Engineer: The target is a DUF4440 domain-containing protein from Pseudomonadota: MMSDTETTVRSLYAALERGDAAAALALFDPHIKWTEAKSSPYYQGTVEGVDAVVKTVLEPIANDFDKFVIEPVQFVTESDRCAAFGLYSGPVRATGRHLEADFVHLWTVRDGRLTSFRQYTDGAAWIEAFAKR

The starting nanobody, numbered sequentially like the target, is: QVQLVESGGGLVQPGGSLRLSCAASRSILNPLYVGWYRQAPGKERESVASHFVTDFITYADSVKGRFTISRDNAKNTVYLQMNSLKPEDTAVYYCTTLDDDDAKMSWGQGTQVTVSS

The predicted pose of the binder on its target:
Amino acid sequence: MMSDTETTVRSLYAALERGDAAAALALFDPHIKWTEAKSSPYYQGTVEGVDAVVKTVLEPIANDFDKFVIEPVQFVTESDRCAAFGLYSGPVRATGRHLEADFVHLWTVRDGRLTSFRQYTDGAAWIEAFAKR
Amino acid sequence: QVQLVESGGGLVQPGGSLRLSCAASRSILNPLYVGWYRQAPGKERESVASHFVTDFITYADSVKGRFTISRDNAKNTVYLQMNSLKPEDTAVYYCTTLDDDDAKMSWGQGTQVTVSS
């Protein structure tokens, strides 16, 4: 039986896959804390709020990739936390190189809303995909 | 909670154009998100166009280059300009907004668009 925590996290990935911005944003706590991996081109420390996530992460990703695929393949859930394991893939517009990078997304859920995000990812894959000659 | 009312739907021939309007019952100064969705008979509601508070705009692949979302904040109105309409665009079109006060989605009642010979 899947927990309410994991159901919330899976709902986010389902919304992202179908391009449903309203459903995805409705899952975020208004004060969500968001931390990208330090090796990510989108790292800006911990940012807070849906507006900041859109501006510093979602919009830059949409600008940098033709198609950016986020494919979760495994979930490990305990209490109010859920780790989603998966693969990023997609062609980088500026370099023409194909990103393929493992990720772990650590989510915290409270009252049916995503309250925090922490990313771990294959930094070498990101650096190589975005490198210019 | 904002009340949203769509208008501008109707019957149109393939290749035609329509402009949908979405009027809000009160001022929407800077909603986190406004968007257009559609639902065809027997299908799930799907996103058509999205306009974020940052002026970041996205479109479903099936409508890119044909549909344009815009806002007129002075009139509390969101628009969807639909050009080069196809039979597969037939659906009830809904506007929606995410209010930053309570982070709740508001939906209109919908307006029917029918594209048929």
């Amino acid at each position: 039986m899947m927990s309410d925590t994991e159901t919330t996290v899976r709902s986010l990935y389902a919304a992202l896959e179908r391009g449903d911005a309203a459903a995805a944003l409705a899952l975020f706590d208004p004060h969500i804390k968001w931390t990208e991996a330090k090796s990510s081109p989108y790292y800006q420390g911990t940012v807070e709020g849906v507006d900041a996530v859109v501006k510093t992460v979602l919009e830059p990703i949409a600008n940098d990739f033709d198609k950016f695929v986020i494919e979760p393949v495994q979930f490990v859930t305990e209490s109010d936390r859920c780790a989603a394991f998966g693969l990023y893939s997609g062609p980088v517009r500026a370099t023409g190189r194909h990103l393929e990078a493992d990720f772990v997304h650590l989510w915290t859920v409270r009252d049916g809303r995503l309250t925090s995000f922490r990313q771990y990812t294959d930094g070498a894959a990101w650096i190589e995909a975005f490198a210019k000659r | 909670q904002v009340q949203l009312v769509e208008s501008g739907g109707g019957l149109v021939q393939p290749g035609g154009s329509l402009r949908l309007s979405c009027a809000a019952s009160r001022s929407i100064l800077n909603p986190l998100y406004v968007g257009w969705y559609r639902q065809a008979p027997g299908k799930e509601r799907e996103s058509v166009a999205s306009h974020f508070v940052t002026d970041f705009i996205t479109y479903a692949d099936s409508v890119k280059g044909r549909f344009t979302i815009s806002r007129d904040n002075a009139k509390n109105t969101v628009y969807l300009q639909m050009n080069s309409l196809k039979p597969e665009d037939t659906a009830v079109y809904y506007c929606t907004t995410l209010d930053d006060d309570d982070a709740k989605m508001s939906w209109g009642q919908g307006t029917q668009v029918t594209v048929s010979s």

Analyst: All structures and outcomes here are computed predictions, not experimental measurements.

Engineer: The first mutant carries D100Y and A103G. Binder D100 has no stable contact, while A103 touches target P30 and hydrogen-bonds through its backbone to target R113. Does predicted affinity rise or fall?

Analyst: Neither; it is roughly conserved, so the starting design remains the parent. Y100 meets target D51 while G103 loses the hydrogen bond, changes that may offset each other.

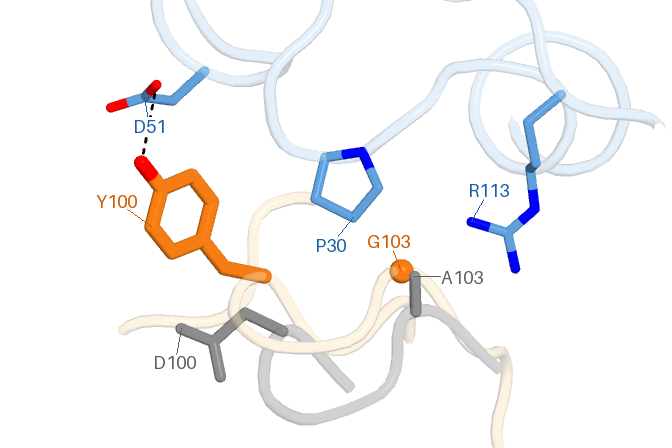
A103G and D100Y near target P30, D51 and R113, with old side chains gray, new ones orange and target residues blue. Only one of the repeated predictions is pictured each time, with dashes for its possible hydrogen bonds; the text goes by what most predictions agree on, which may be fewer bonds.

Engineer: Next come S50L, F56Y, L98M and D102R. S50 grazes target A21, F56 contacts target E59 and A62, L98 meets target L25, and D102 grazes target R113. Is predicted binding up, down or flat?

Analyst: Far down, so the parent stays. No reliable pose emerges, leaving the cause unclear.

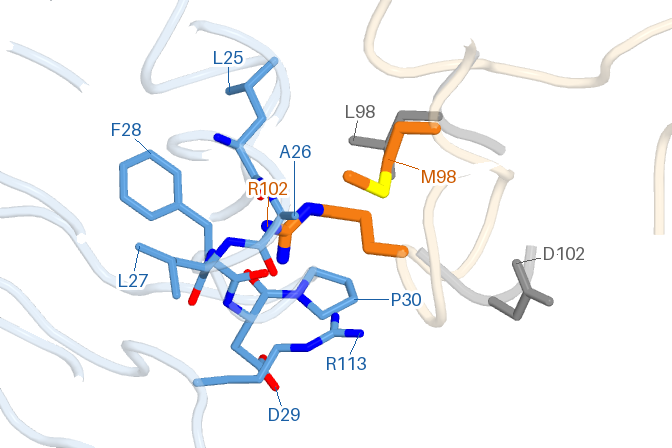
D102R and L98M overlaid on the parent's pose, near target L25, P30 and R113.

Engineer: Is F52I with F56L, L98V and D100Y an upgrade? F52 rests on target A21, L25 and V54, F56 on E59 and A62, and L98 on L25; D100 has no steady partner.

Analyst: Yes, a predicted upgrade, and the new parent. I52 keeps those contacts, L56 meets target V54, L58 and E59, V98 moves to target A22 and A26, and Y100 skims the surface. Smaller aliphatic side chains may fit these helices better, though no mutation is isolated.

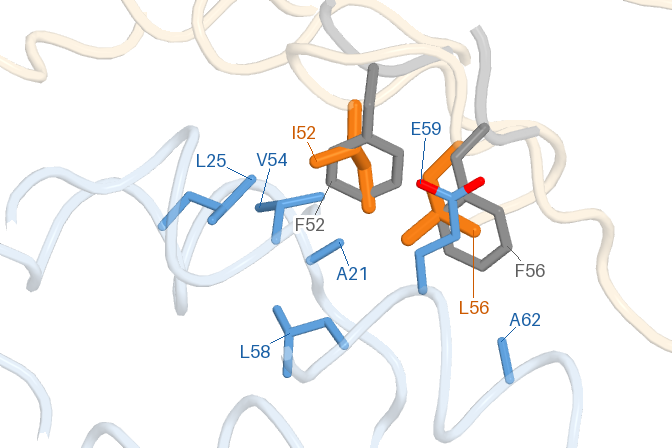
F56L and F52I beside target A21, L25, V54, L58 and E59.

Engineer: Do T58I, V98L, D102T and A103G disrupt association? Binder T58 has no stable contact, V98 touches target A22 and A26, D102's backbone bonds to target R113, and A103 touches target A26.

Analyst: No, predicted association is promoted, and all four carry forward. L98 covers target L25 and A26, and binder L32 also reaches L25. T102 keeps the backbone bond, while I58 and G103 make little contact. Leucine's longer reach may help.

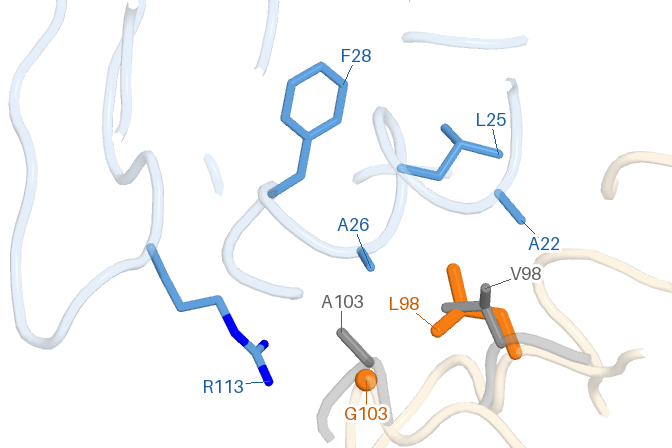
V98L and A103G near target A22, L25, A26 and R113.

Engineer: Take Y33L, I52Y, L98F and Y100H. Y33 contacts target A21, A22 and L25; I52 and L98 also touch L25, and Y100 hydrogen-bonds to target D51. Does this mutant gain or lose affinity?

Analyst: It loses much predicted affinity and is dropped. The pose changes, with F98 and H100 against target D51 and V54, and Y52 scarcely engaged. Added bulk at 52 and 98 may force the shift.

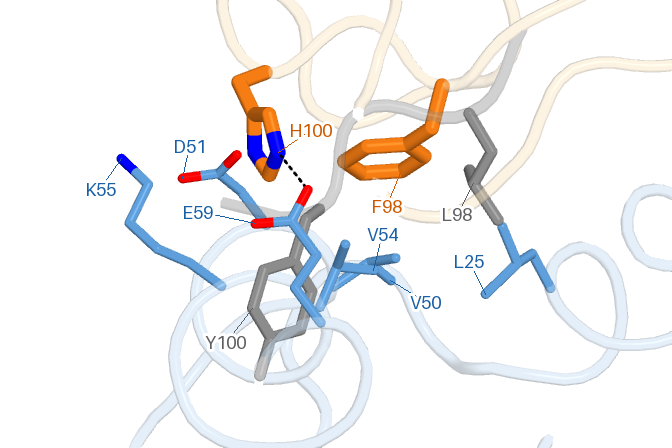
Y100H and L98F near target L25, D51, V54 and E59, with the parent overlaid on the mutant's pose.

Engineer: Binder V53 lies against target D51 and V54. Does V53S send binding up, down or leave it flat?

Analyst: Far up in the prediction, making this the parent. S53 hydrogen-bonds to target E59, and binder D55 now sits near E59 too. A small hydroxyl probably suits this acidic edge better than a nonpolar branch.

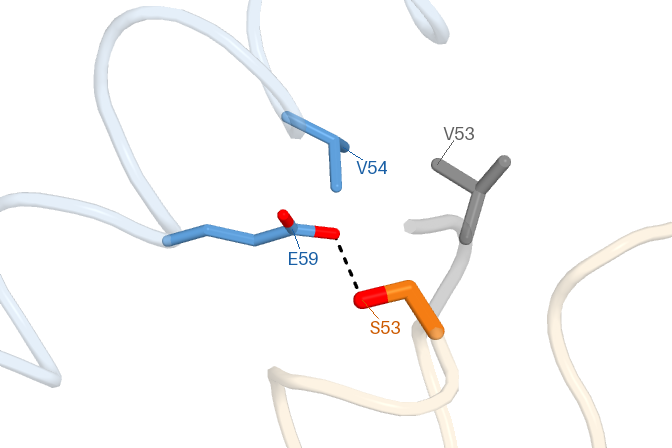
V53S near target V54 and E59, with the parent overlaid on the mutant's pose.

Engineer: Is L32F with S50Y an upgrade? L32 touches target D51, and S50 grazes target A21.

Analyst: No, a large predicted downgrade, so neither is kept. There is no dependable pose to interpret, though both mutants enlarging binder S50 fare badly, suggesting limited room.

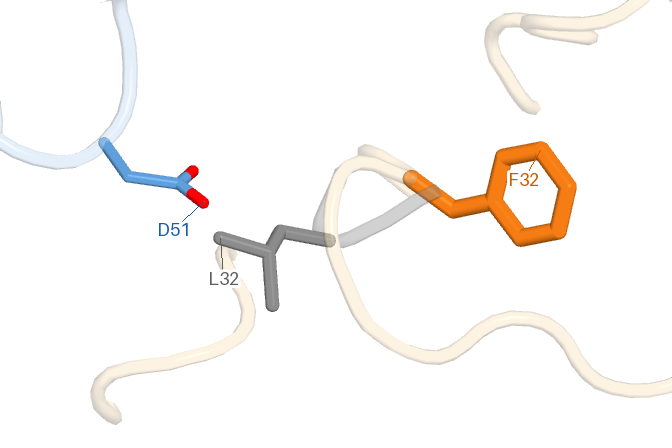
L32F overlaid on the parent's pose, near target D51.

Engineer: Do P31I, Y33L, D55N and D101S disrupt association? P31 lacks a steady partner, Y33 touches target A22, D55 adjoins target E59, and D101 brushes target P30 and R113.

Analyst: No, predicted association is essentially unaffected, and the parent stays. L33 covers target A21 and A22, while I31 and S101 add no contacts. N55 removes a like-charge pairing, perhaps offset by binder L32 leaving target D51.

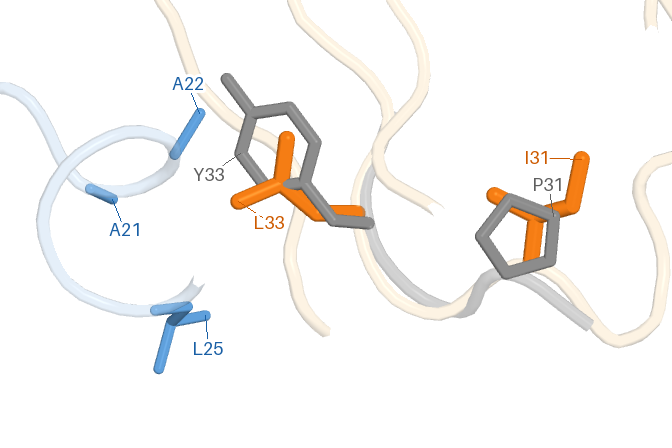
Y33L and P31I with target A21, A22 and L25.

Engineer: With just D55R and D101S, replacing those aspartates beside target E59 and near target P30 and R113, is affinity gained or lost?

Analyst: Predicted affinity is gained, and both carry forward. R55 lies against target E59, S101 only brushes P30, and binder Y37 gains a hydrogen bond to target A22's backbone. Replacing repulsion with a complementary charge is the likely reason, although no salt bridge appears.

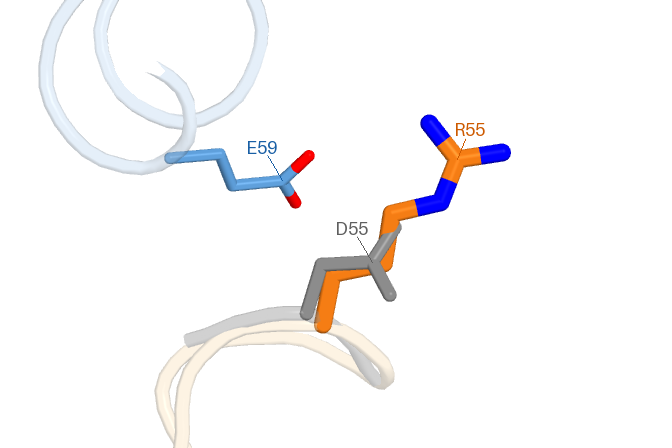
D55R beside target E59.

Engineer: Now I52V, R55K, L56S and S101F. I52 contacts target A21, L25 and V54, R55 meets E59, L56 meets target L58 and E59, and S101 skims target P30. Up, down or flat?

Analyst: Predicted binding is sharply down, and the parent stands. No credible pose forms. Trimming 52 and 56 might remove important nonpolar packing.

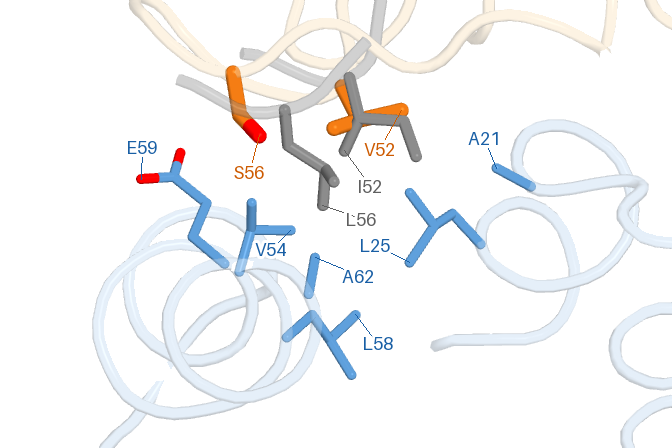
I52V and L56S near target A21, L25, V54, L58 and E59.

Engineer: Are Y33W, R55E, L98F and G103D an upgrade? Y33 covers target A21 and A22, R55 meets target E59, L98 covers target L25 and A26, and G103's backbone bonds to target R113.

Analyst: No, a steep predicted downgrade, and they are discarded. D103 forms a salt bridge with R113, but F98 loses L25 and binder Y37 loses A22. Larger rings may displace the binder, while E55 probably restores repulsion with E59.

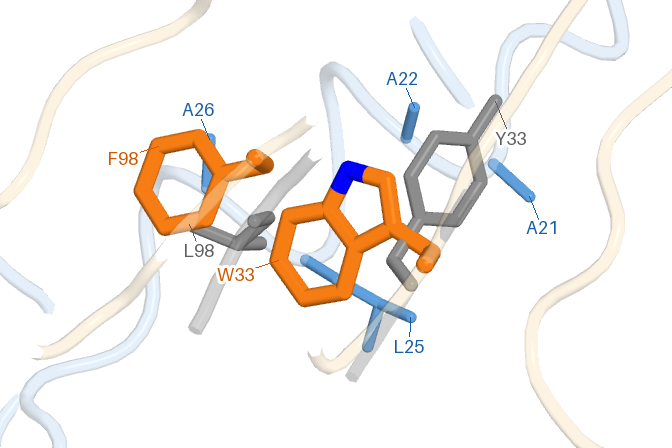
Y33W and L98F beside target A21, A22, L25 and A26.

Engineer: Do Y33R, L98F, Y100R and G103A disrupt association? Y33, L98 and G103 have those same contacts, and the parent's Y100 lies across target L25, V50, D51 and V54.

Analyst: Yes, predicted association is severely disrupted, so the parent remains. The pose is uncertain, but arginines plausibly suit this largely nonpolar patch poorly.

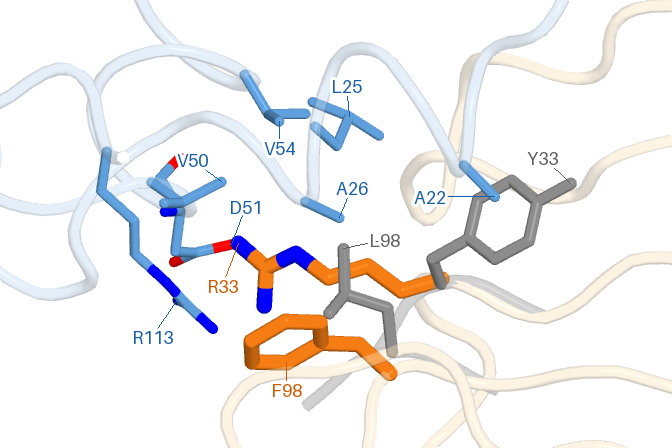
Y33R and L98F overlaid on the parent's pose, near target A22, L25 and A26.

Engineer: Consider Y33V, I52L, G103K and M105L. Y33 and M105 share target A22, I52 touches target A21, L25 and V54, and G103 bonds to target R113. Does affinity rise or fall?

Analyst: Predicted affinity falls greatly, and nothing is kept. K103 forms a salt bridge with target D29, but L52 and binder Y100 lose V54, and binder Y37 loses its bond to A22. The new charge pair apparently cannot compensate.

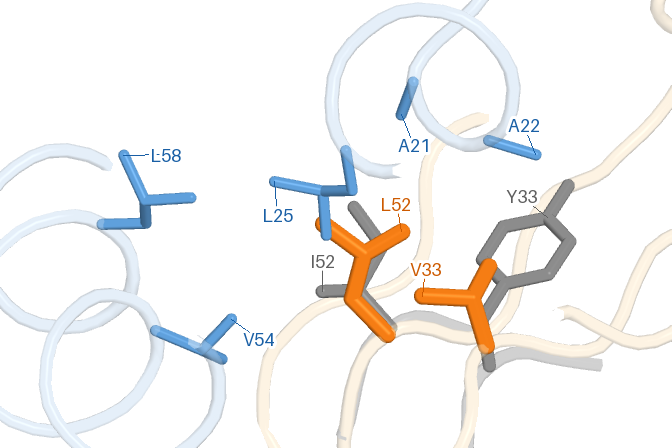
I52L and Y33V near target A21, A22, L25 and V54.

Engineer: Up, down or flat for P31A, S53P, L98Y and T102R? P31 touches target D51, S53 bonds to target E59, L98 covers target L25 and A26, and T102 brushes target P30 and R113.

Analyst: Far down in the prediction, leaving the parent unchanged. A31 and R102 lack stable contacts, Y98 loses L25, and P53 cannot donate serine's hydrogen bond. Binder R55 also leaves E59, so disengaging that glutamate probably contributes.

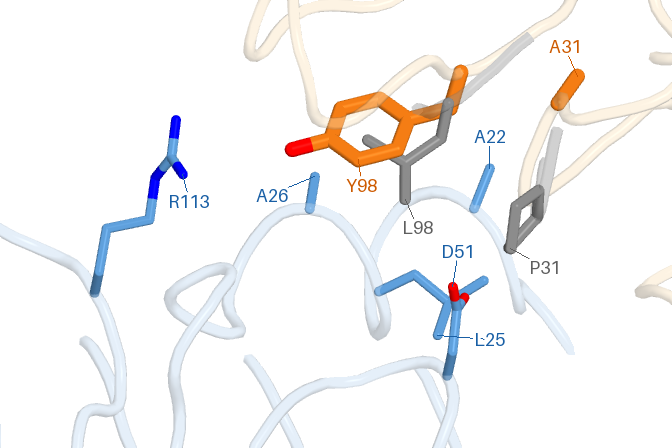
L98Y and P31A with target L25, A26 and D51.

Engineer: Is Y33F with I52N, S53H and G103N an upgrade? Y33 and I52 cover the patch around target A21, while S53 and G103 bond to target E59 and R113, respectively.

Analyst: No, a major predicted downgrade, so the parent stays. Without a trustworthy pose, I can only suspect polarity at 52 and bulk at 53.

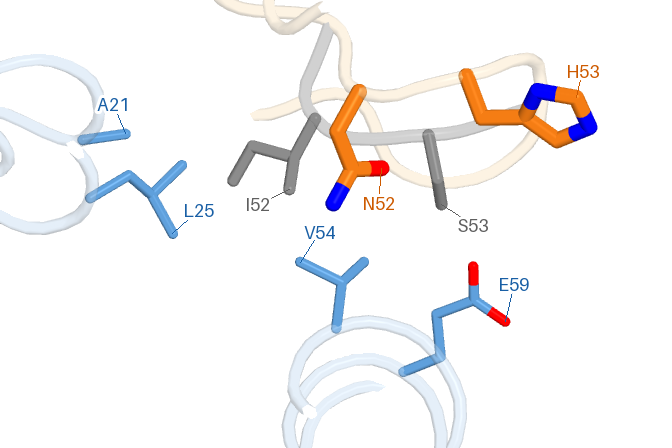
S53H and I52N overlaid on the parent's pose, near target A21, L25, V54 and E59.

Engineer: Which design is best overall?

Analyst: The parent that gained D55R and D101S, predicted to bind far better than the start. It also carries F52I, V53S, F56L, T58I, D100Y, D102T and A103G: QVQLVESGGGLVQPGGSLRLSCAASRSILNPLYVGWYRQAPGKERESVASHISTRLIIYADSVKGRFTISRDNAKNTVYLQMNSLKPEDTAVYYCTTLDYSTGKMSWGQGTQVTVSS

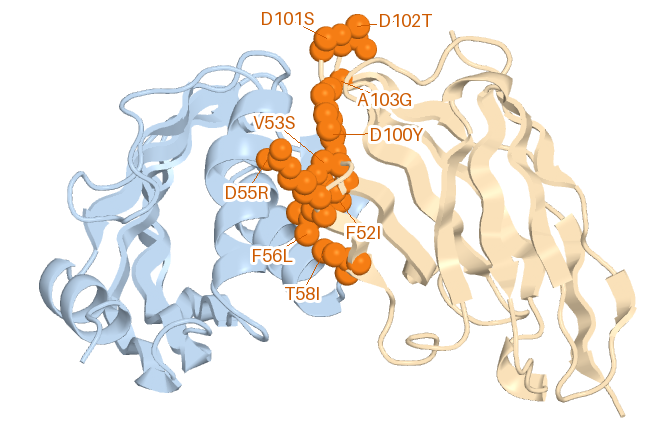
The final complex, with the target pale blue, the binder pale orange and side chains differing from the start as orange spheres.

Engineer: What does this target want from a binder?

Analyst: The predictions favor nonpolar coverage of the target's helical A21, A22, L25, A26, V54 and L58. The binder supplies aliphatic I52, L56 and L98, supported by Y33, Y100 and M105. Framework Y37 hydrogen-bonds to target D20 and A22, and G103's backbone to target R113. Beside target E59, they favor serine at 53, the only mutation tested alone, and probably a positive charge at 55.

They disfavor mutants that enlarge binder S50, put aromatics at 98, replace I52 or S53, or trade central packing for peripheral salt bridges. Those warnings come from combined mutations, so each is tentative.